Swaps in a nanobody designed against a bS18 acetyltransferase

The target is [ribosomal protein bS18]-alanine N-acetyltransferase from Neptunicella marina.

Target sequence: MSYANFLSCLSGKYFAFVAYQNEQLVGLYLAHQVLDELTLIEVGVAPEYRGKGYGKALMQHFEQQGVKRGAQQFWLEVRESNHIAIALYQSLDFSEIEIRKNYYPSENGHENAVVMSKFTF

Starting nanobody, numbered sequentially along the chain: QVQLVESGGGLVQAGGSLRLSCVVSGSVSNVLITGWYRQAPGKQRELVAAIIRSGSTKYVDSVKGRFTISKDNAKKTVYLQMNSLKPEDTADYFCNLKSRDLPGGKVWGQGTQVTVSS

In silico complex, binder last:
Amino acid sequence: MSYANFLSCLSGKYFAFVAYQNEQLVGLYLAHQVLDELTLIEVGVAPEYRGKGYGKALMQHFEQQGVKRGAQQFWLEVRESNHIAIALYQSLDFSEIEIRKNYYPSENGHENAVVMSKFTF
Amino acid sequence: QVQLVESGGGLVQAGGSLRLSCVVSGSVSNVLITGWYRQAPGKQRELVAAIIRSGSTKYVDSVKGRFTISKDNAKKTVYLQMNSLKPEDTADYFCNLKSRDLPGGKVWGQGTQVTVSS
Repeated sequence: MSYANFLSCLSGKYFAFVAYQNEQLVGLYLAHQVLDELTLIEVGVAPEYRGKGYGKALMQHFEQQGVKRGAQQFWLEVRESNHIAIALYQSLDFSEIEIRKNYYPSENGHENAVVMSKFTF
Repeated sequence: QVQLVESGGGLVQAGGSLRLSCVVSGSVSNVLITGWYRQAPGKQRELVAAIIRSGSTKYVDSVKGRFTISKDNAKKTVYLQMNSLKPEDTADYFCNLKSRDLPGGKVWGQGTQVTVSS
């Protein structure tokens, strides 16, 4: 799987990569770095590639790029109902730090966010 | 205003022990992570140990088994017990708190010097 740098035109504190397999879009992520802390803003796998381990690969690439750029800590936020994503992040040693109540809009009102973090070591 | 004051640094022989204390003054809510960092001369400040809200701890590999982070919420104090000290542990040690309720999301202490002689 190959990765292409994307969105380098933002304020220089952002970076993004798009992942391809056989010239097909597999997924992408967007990251924002402030000093030694890196936040995963967005990560997604194209629908036809879901459930095949590409989400883990994207996260591993994100972490490798973060370490390369001097990050010592990673942050992310995820819908509380997104049990698949939460399980993936826990398997990558992310820990739940806090619950932000009613952070995300949903079909029947609002949904909580789980804030997770991991140290690069 | 929230302030962190570290103490307990000093000169110690290799193999010795020190206990660092970080006293939190003022009111802070929603503390997410408390950590100890260190900075050796000419190097970037690095995280050494952290304790998250759940009580789980994390350590950089070079200090695992030798250093222990802990907290006493009643005394508003965070500790770093440093055993089996090595010359490469020589650094300024800084306490850090992270909370969404703090300006800029975090606050640093002034640091305490640890010097480990061979």

Every structure here, and every gain, loss or tie, is computed rather than measured.

Q: The binder's I33, in CDR1, rests against the target's W75 and F119. What does I33S do to the starting design?

A: The modelled interaction gets weaker, and the variant cannot be placed reliably on the target. A small, polar serine probably makes a poor partner for two aromatic rings.

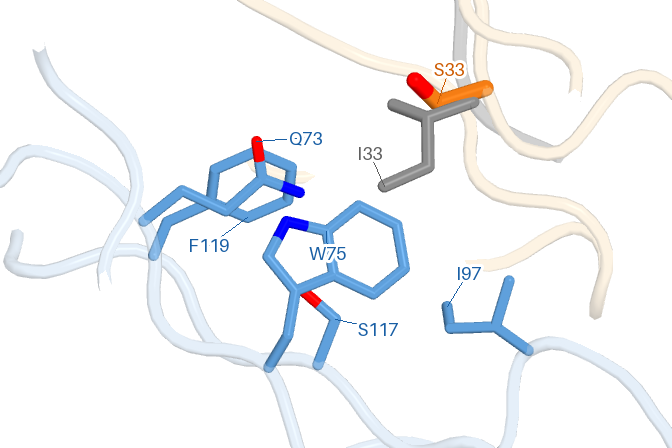
I33S is laid onto the earlier pose near target W75 and F119, with the old side chain gray, the new one orange and target residues blue. In every panel, a dashed line is a polar contact in that particular model; a bond that most other predictions lack is treated as absent in the text.

Q: In CDR2, binder I52 leans on target I97. How does I52V fare?

A: The modelled interaction holds about level, so the start remains the running best. Valine meets target F119 instead, perhaps trading one hydrophobic contact for another. Elsewhere, binder R45 loses a backbone hydrogen bond to target Q72, and binder K106 its salt bridge to D36.

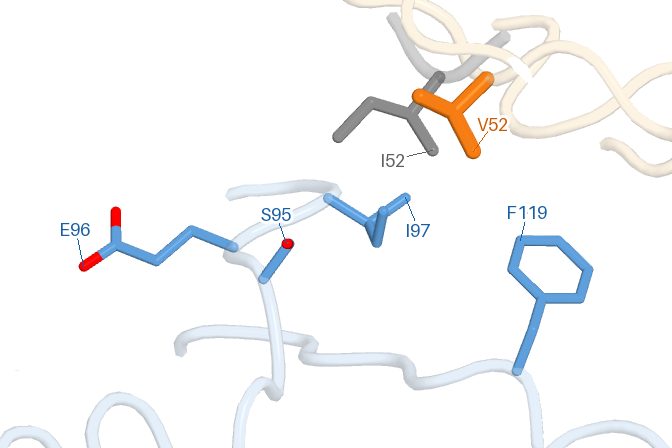
I52V is shown with target I97 and F119.

Q: Binder K106, in CDR3, forms salt bridges with target D36 and E37. What follows from K106I?

A: A weaker modelled interaction results, with no dependable pose. The likely cost is removing a positive charge beside two acidic residues.

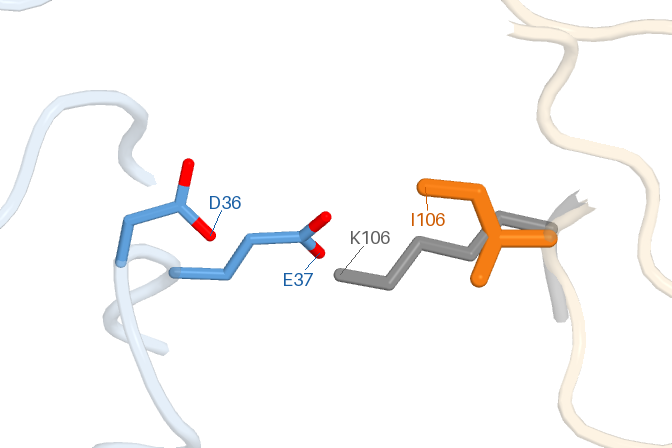
K106I is overlaid on the earlier pose beside target D36 and E37.

Q: What if binder I52, which touches target I97, takes the swap I52T?

A: This weakens the modelled interaction and leaves the contacts uncertain. Threonine is shaped much like the tolerated valine, which suggests that its hydroxyl is unwelcome on this hydrophobic patch.

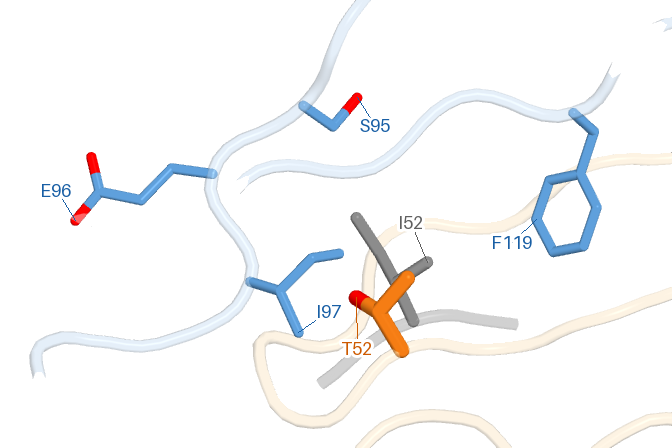
I52T appears beside target I97 and F119.

Q: Binder K58, in CDR2, lies against target F119 and F121. Binder R100, in CDR3, forms salt bridges with target E77 and E98 while touching the target's own, like-charged R100. What does K58M/R100E do?

A: The modelled interaction weakens, and no clear pose emerges. Glutamate might suit the target's arginine, but repulsion from the two acids may outweigh that. Neither swap's share can be separated out.

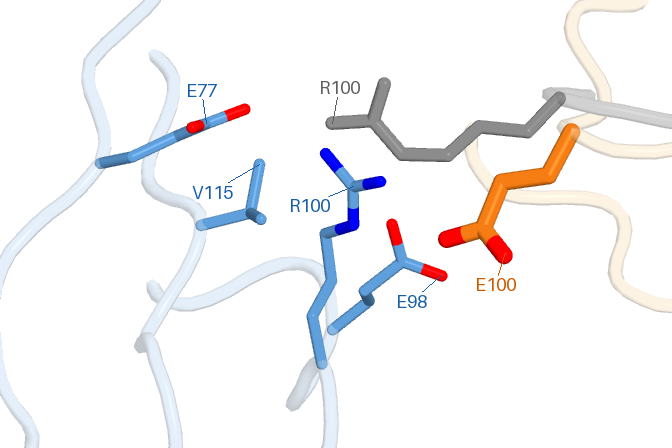
R100E is set on the earlier pose among target E77, E98 and R100.

Q: In the binder's CDR2, R53 only grazes target I97 and E98, and S54 has no lasting contact. How does R53K/S54N compare?

A: There is little change in the modelled interaction, and the pair is not kept. K53 brushes target I97 and N54 brushes E96, probably too lightly to matter.

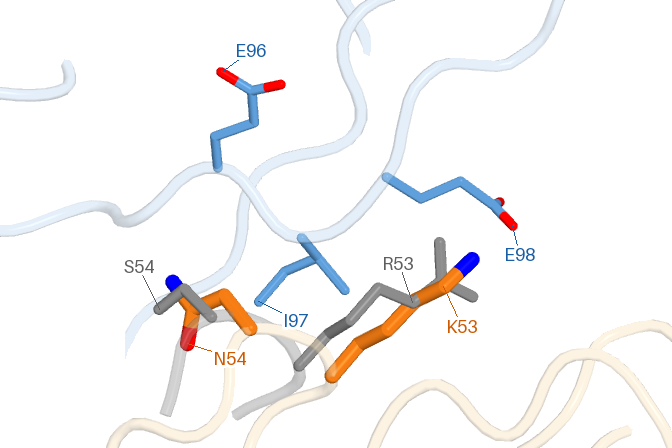
R53K/S54N is shown with target E96, I97 and E98.

Q: Binder L32, in CDR1, sits against target I97 and E98, and binder A50, in CDR2, against F119. What comes of L32F/A50R?

A: The modelled interaction gets weaker, with no trustworthy placement. Both side chains grow and one adds charge by an aromatic surface, so either could disturb the fit.

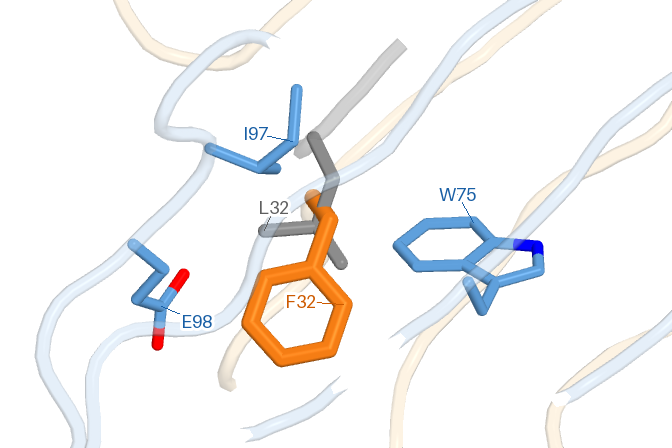
L32F is drawn with target W75, I97 and E98.

Q: Binder I52 still touches target I97, and binder S54 has no steady partner. What happens with I52V/S54N?

A: The modelled interaction gets stronger, and this variant becomes the running best. V52 reaches both I97 and F119 on the target. In the binder's framework, Y37 now touches and hydrogen bonds to target D36, and L47 meets target Q73, while the R45 bond to Q72 and the K106 bridge to D36 disappear. Since I52V alone is neutral, N54 seems to contribute, but it has no steady contact to explain how.

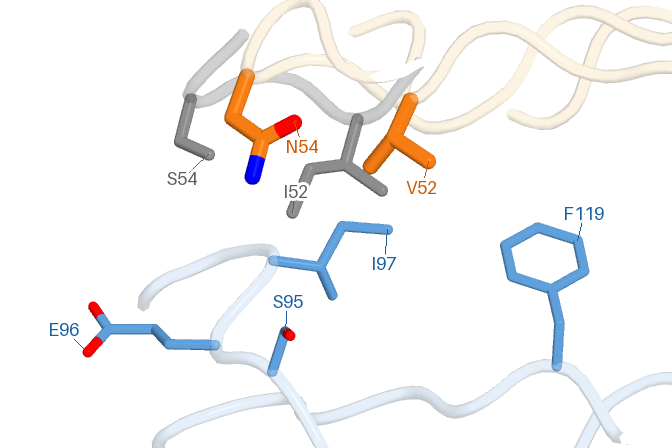
I52V/S54N appears with target E96, I97 and F119.

Q: Binder L32 presses on target I97 and E98, which binder R53 only skims. What is the effect of L32M/R53L?

A: The modelled interaction becomes much weaker, and the pose is unresolved. A more flexible methionine or the loss of positive charge near E98 could be responsible.

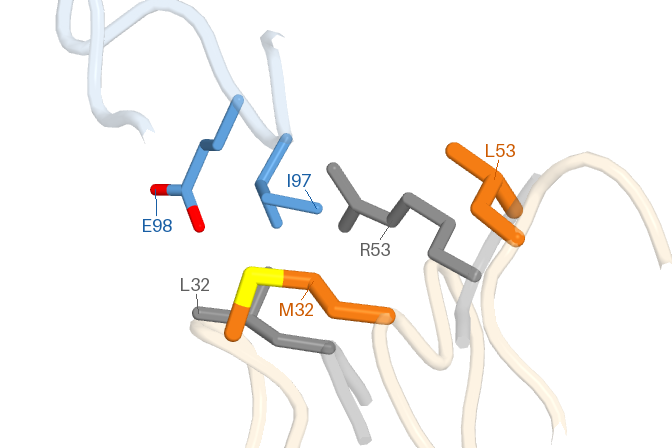
L32M/R53L is shown beside target I97 and E98.

Q: With binder L32 against target I97 and E98, how does L32F do alone?

A: It yields a weaker modelled interaction. Phenylalanine keeps target I97 and reaches W75 but gives up E98. The rigid ring may fit this spot less well than leucine, despite its aromatic partner.

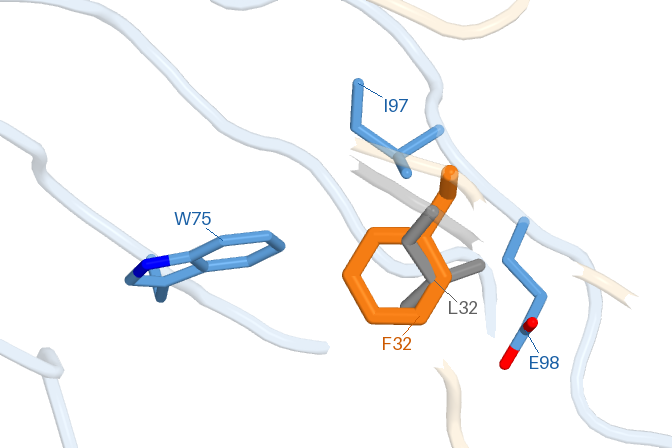
L32F is seen near target W75, I97 and E98.

Q: Binder K98, in CDR3, lies along target E37 and forms a salt bridge with it. What does K98N do?

A: The modelled interaction weakens sharply, leaving no reliable pose. Asparagine is shorter and neutral, so it probably forfeits both reach and charge pairing.

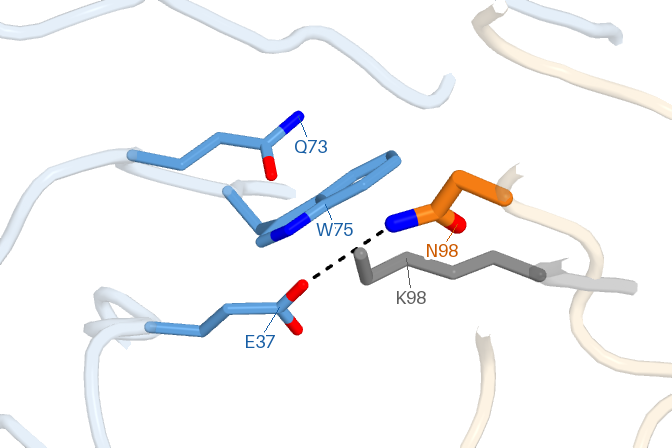
K98N is drawn with target E37, Q73 and W75.

Q: Binder V52 contacts target I97 and F119. How does V52Y fare?

A: The result is a far weaker modelled interaction with uncertain contacts. Tyrosine is probably too bulky for a site that accepts valine or isoleucine.

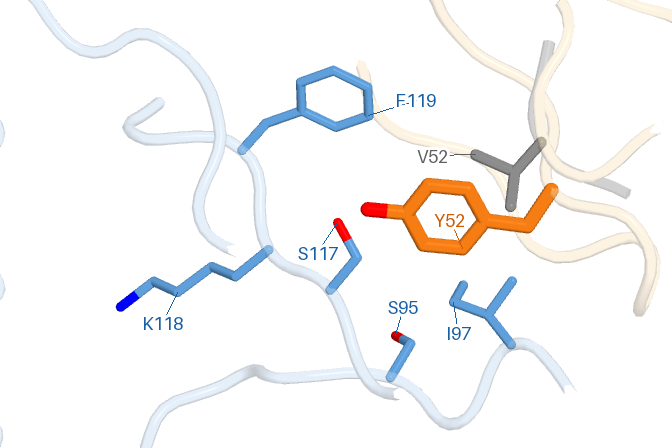
V52Y appears among target S95, I97 and F119.

Q: In CDR2, binder R53 grazes target I97 and E98, and binder Y59 grazes F121. What follows from R53K/Y59L?

A: The modelled interaction strengthens, and both swaps join the running best. K53 just brushes target I97, and L59 just brushes F121. These contacts do not explain the gain, and neither swap can be credited alone.

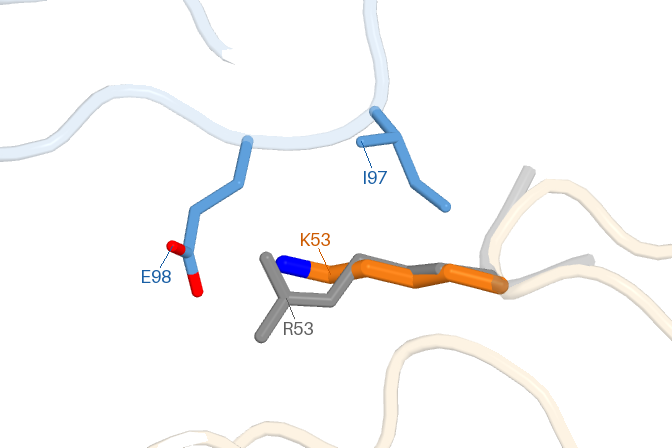
R53K is shown with target I97 and E98.

Q: Binder K58 lies across target F119 and F121. What happens with K58Q?

A: The modelled interaction gets much weaker, and the binder has no settled placement. Lysine's long hydrocarbon stem may cover the rings in a way that the shorter glutamine cannot.

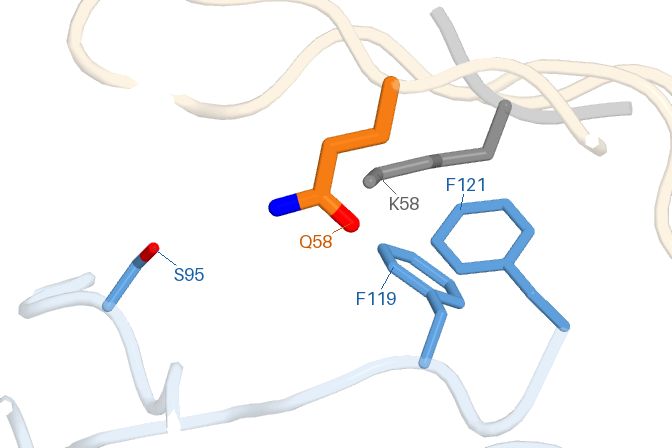
K58Q is drawn beside target F119 and F121.

Q: Binder I33 now touches target W75, I97 and F119, and binder V52 shares the latter two. What does I33E/V52I do?

A: It greatly weakens the modelled interaction. E33 hydrogen bonds to target Q73, I52 keeps valine's partners, and binder K53 and K98 gain salt bridges to target E98 and E37, respectively. Lost hydrophobic packing at position 33 plausibly outweighs these additions, though V52I may share the cost.

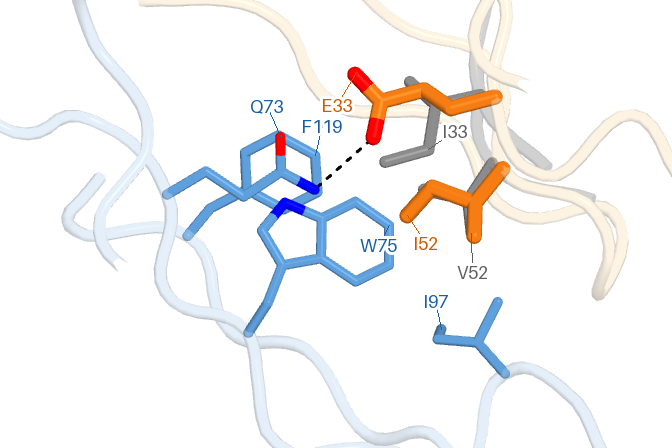
I33E/V52I appears with target Q73, W75, I97 and F119.

Q: In the running best, binder K58 rests on target F119 and F121, and binder K98 on E37. How does K58Q/K98L compare?

A: The modelled interaction is far weaker, with no convincing pose. K58Q alone already causes a large loss, so leucine's effect is unclear, although it seems a poor match for an acid.

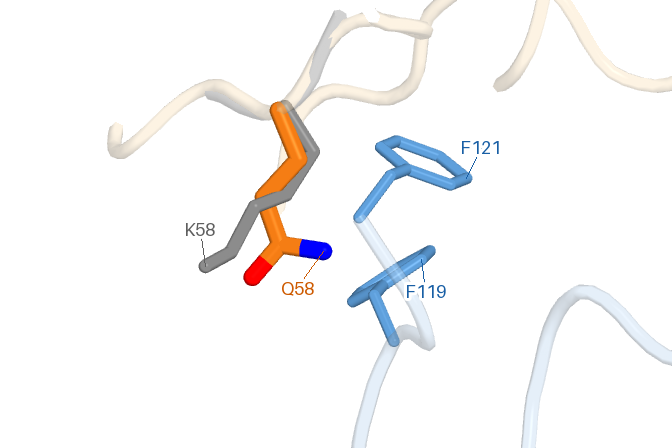
K58Q is laid onto the earlier pose by target F119 and F121.

Q: Binder I33 sits against target W75, I97 and F119. What comes of I33V?

A: The modelled interaction gets much stronger, making this the running best. Valine keeps W75 and F119 but releases I97. Binder K53 gains packing and a salt bridge with target E98, and binder N54 meets I97, while binder L32 leaves I97 and binder A50 leaves F119. Trimming one carbon while staying hydrophobic may let the neighboring loop settle more favorably.

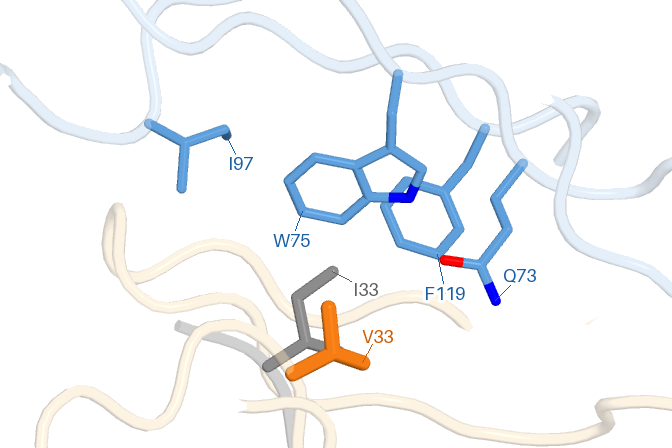
I33V is shown with target W75, I97 and F119.

The best design overall carries I33V/I52V/R53K/S54N/Y59L, with a confidently predicted interface and a far stronger modelled interaction than the start.

Its sequence is: QVQLVESGGGLVQAGGSLRLSCVVSGSVSNVLVTGWYRQAPGKQRELVAAIVKNGSTKLVDSVKGRFTISKDNAKKTVYLQMNSLKPEDTADYFCNLKSRDLPGGKVWGQGTQVTVSS

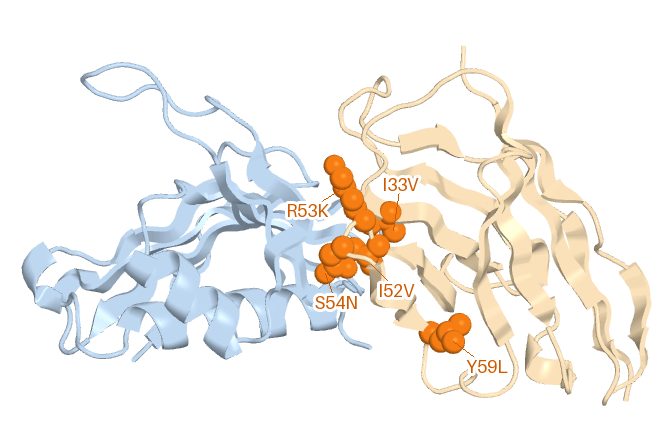
The whole final complex shows the target in pale blue and the binder in pale orange, with side chains that differ from the start as orange spheres.

For this target, the predictions favor compact hydrophobic side chains against the strand residues W75, I97 and F119. That means valine at binder positions 33 and 52, the latter alongside N54, and leucine at 32. Binder L47 and the long K58 cover target F119 and F121, with binder V60 also on F121.

Around this patch, they favor positive charges facing the target's acids: binder K98 and K106 at E37, and binder K53 and R100 at E98. The binder's framework adds hydrogen bonds from Y37 to target D36 and Q73, and packing from Q44, R45 and W108 on target L35.

The predictions argue against polar or charged residues at binder position 33, threonine at 52, aromatic bulk at 32 or 52, and giving up the lysines at 58, 98 and 106.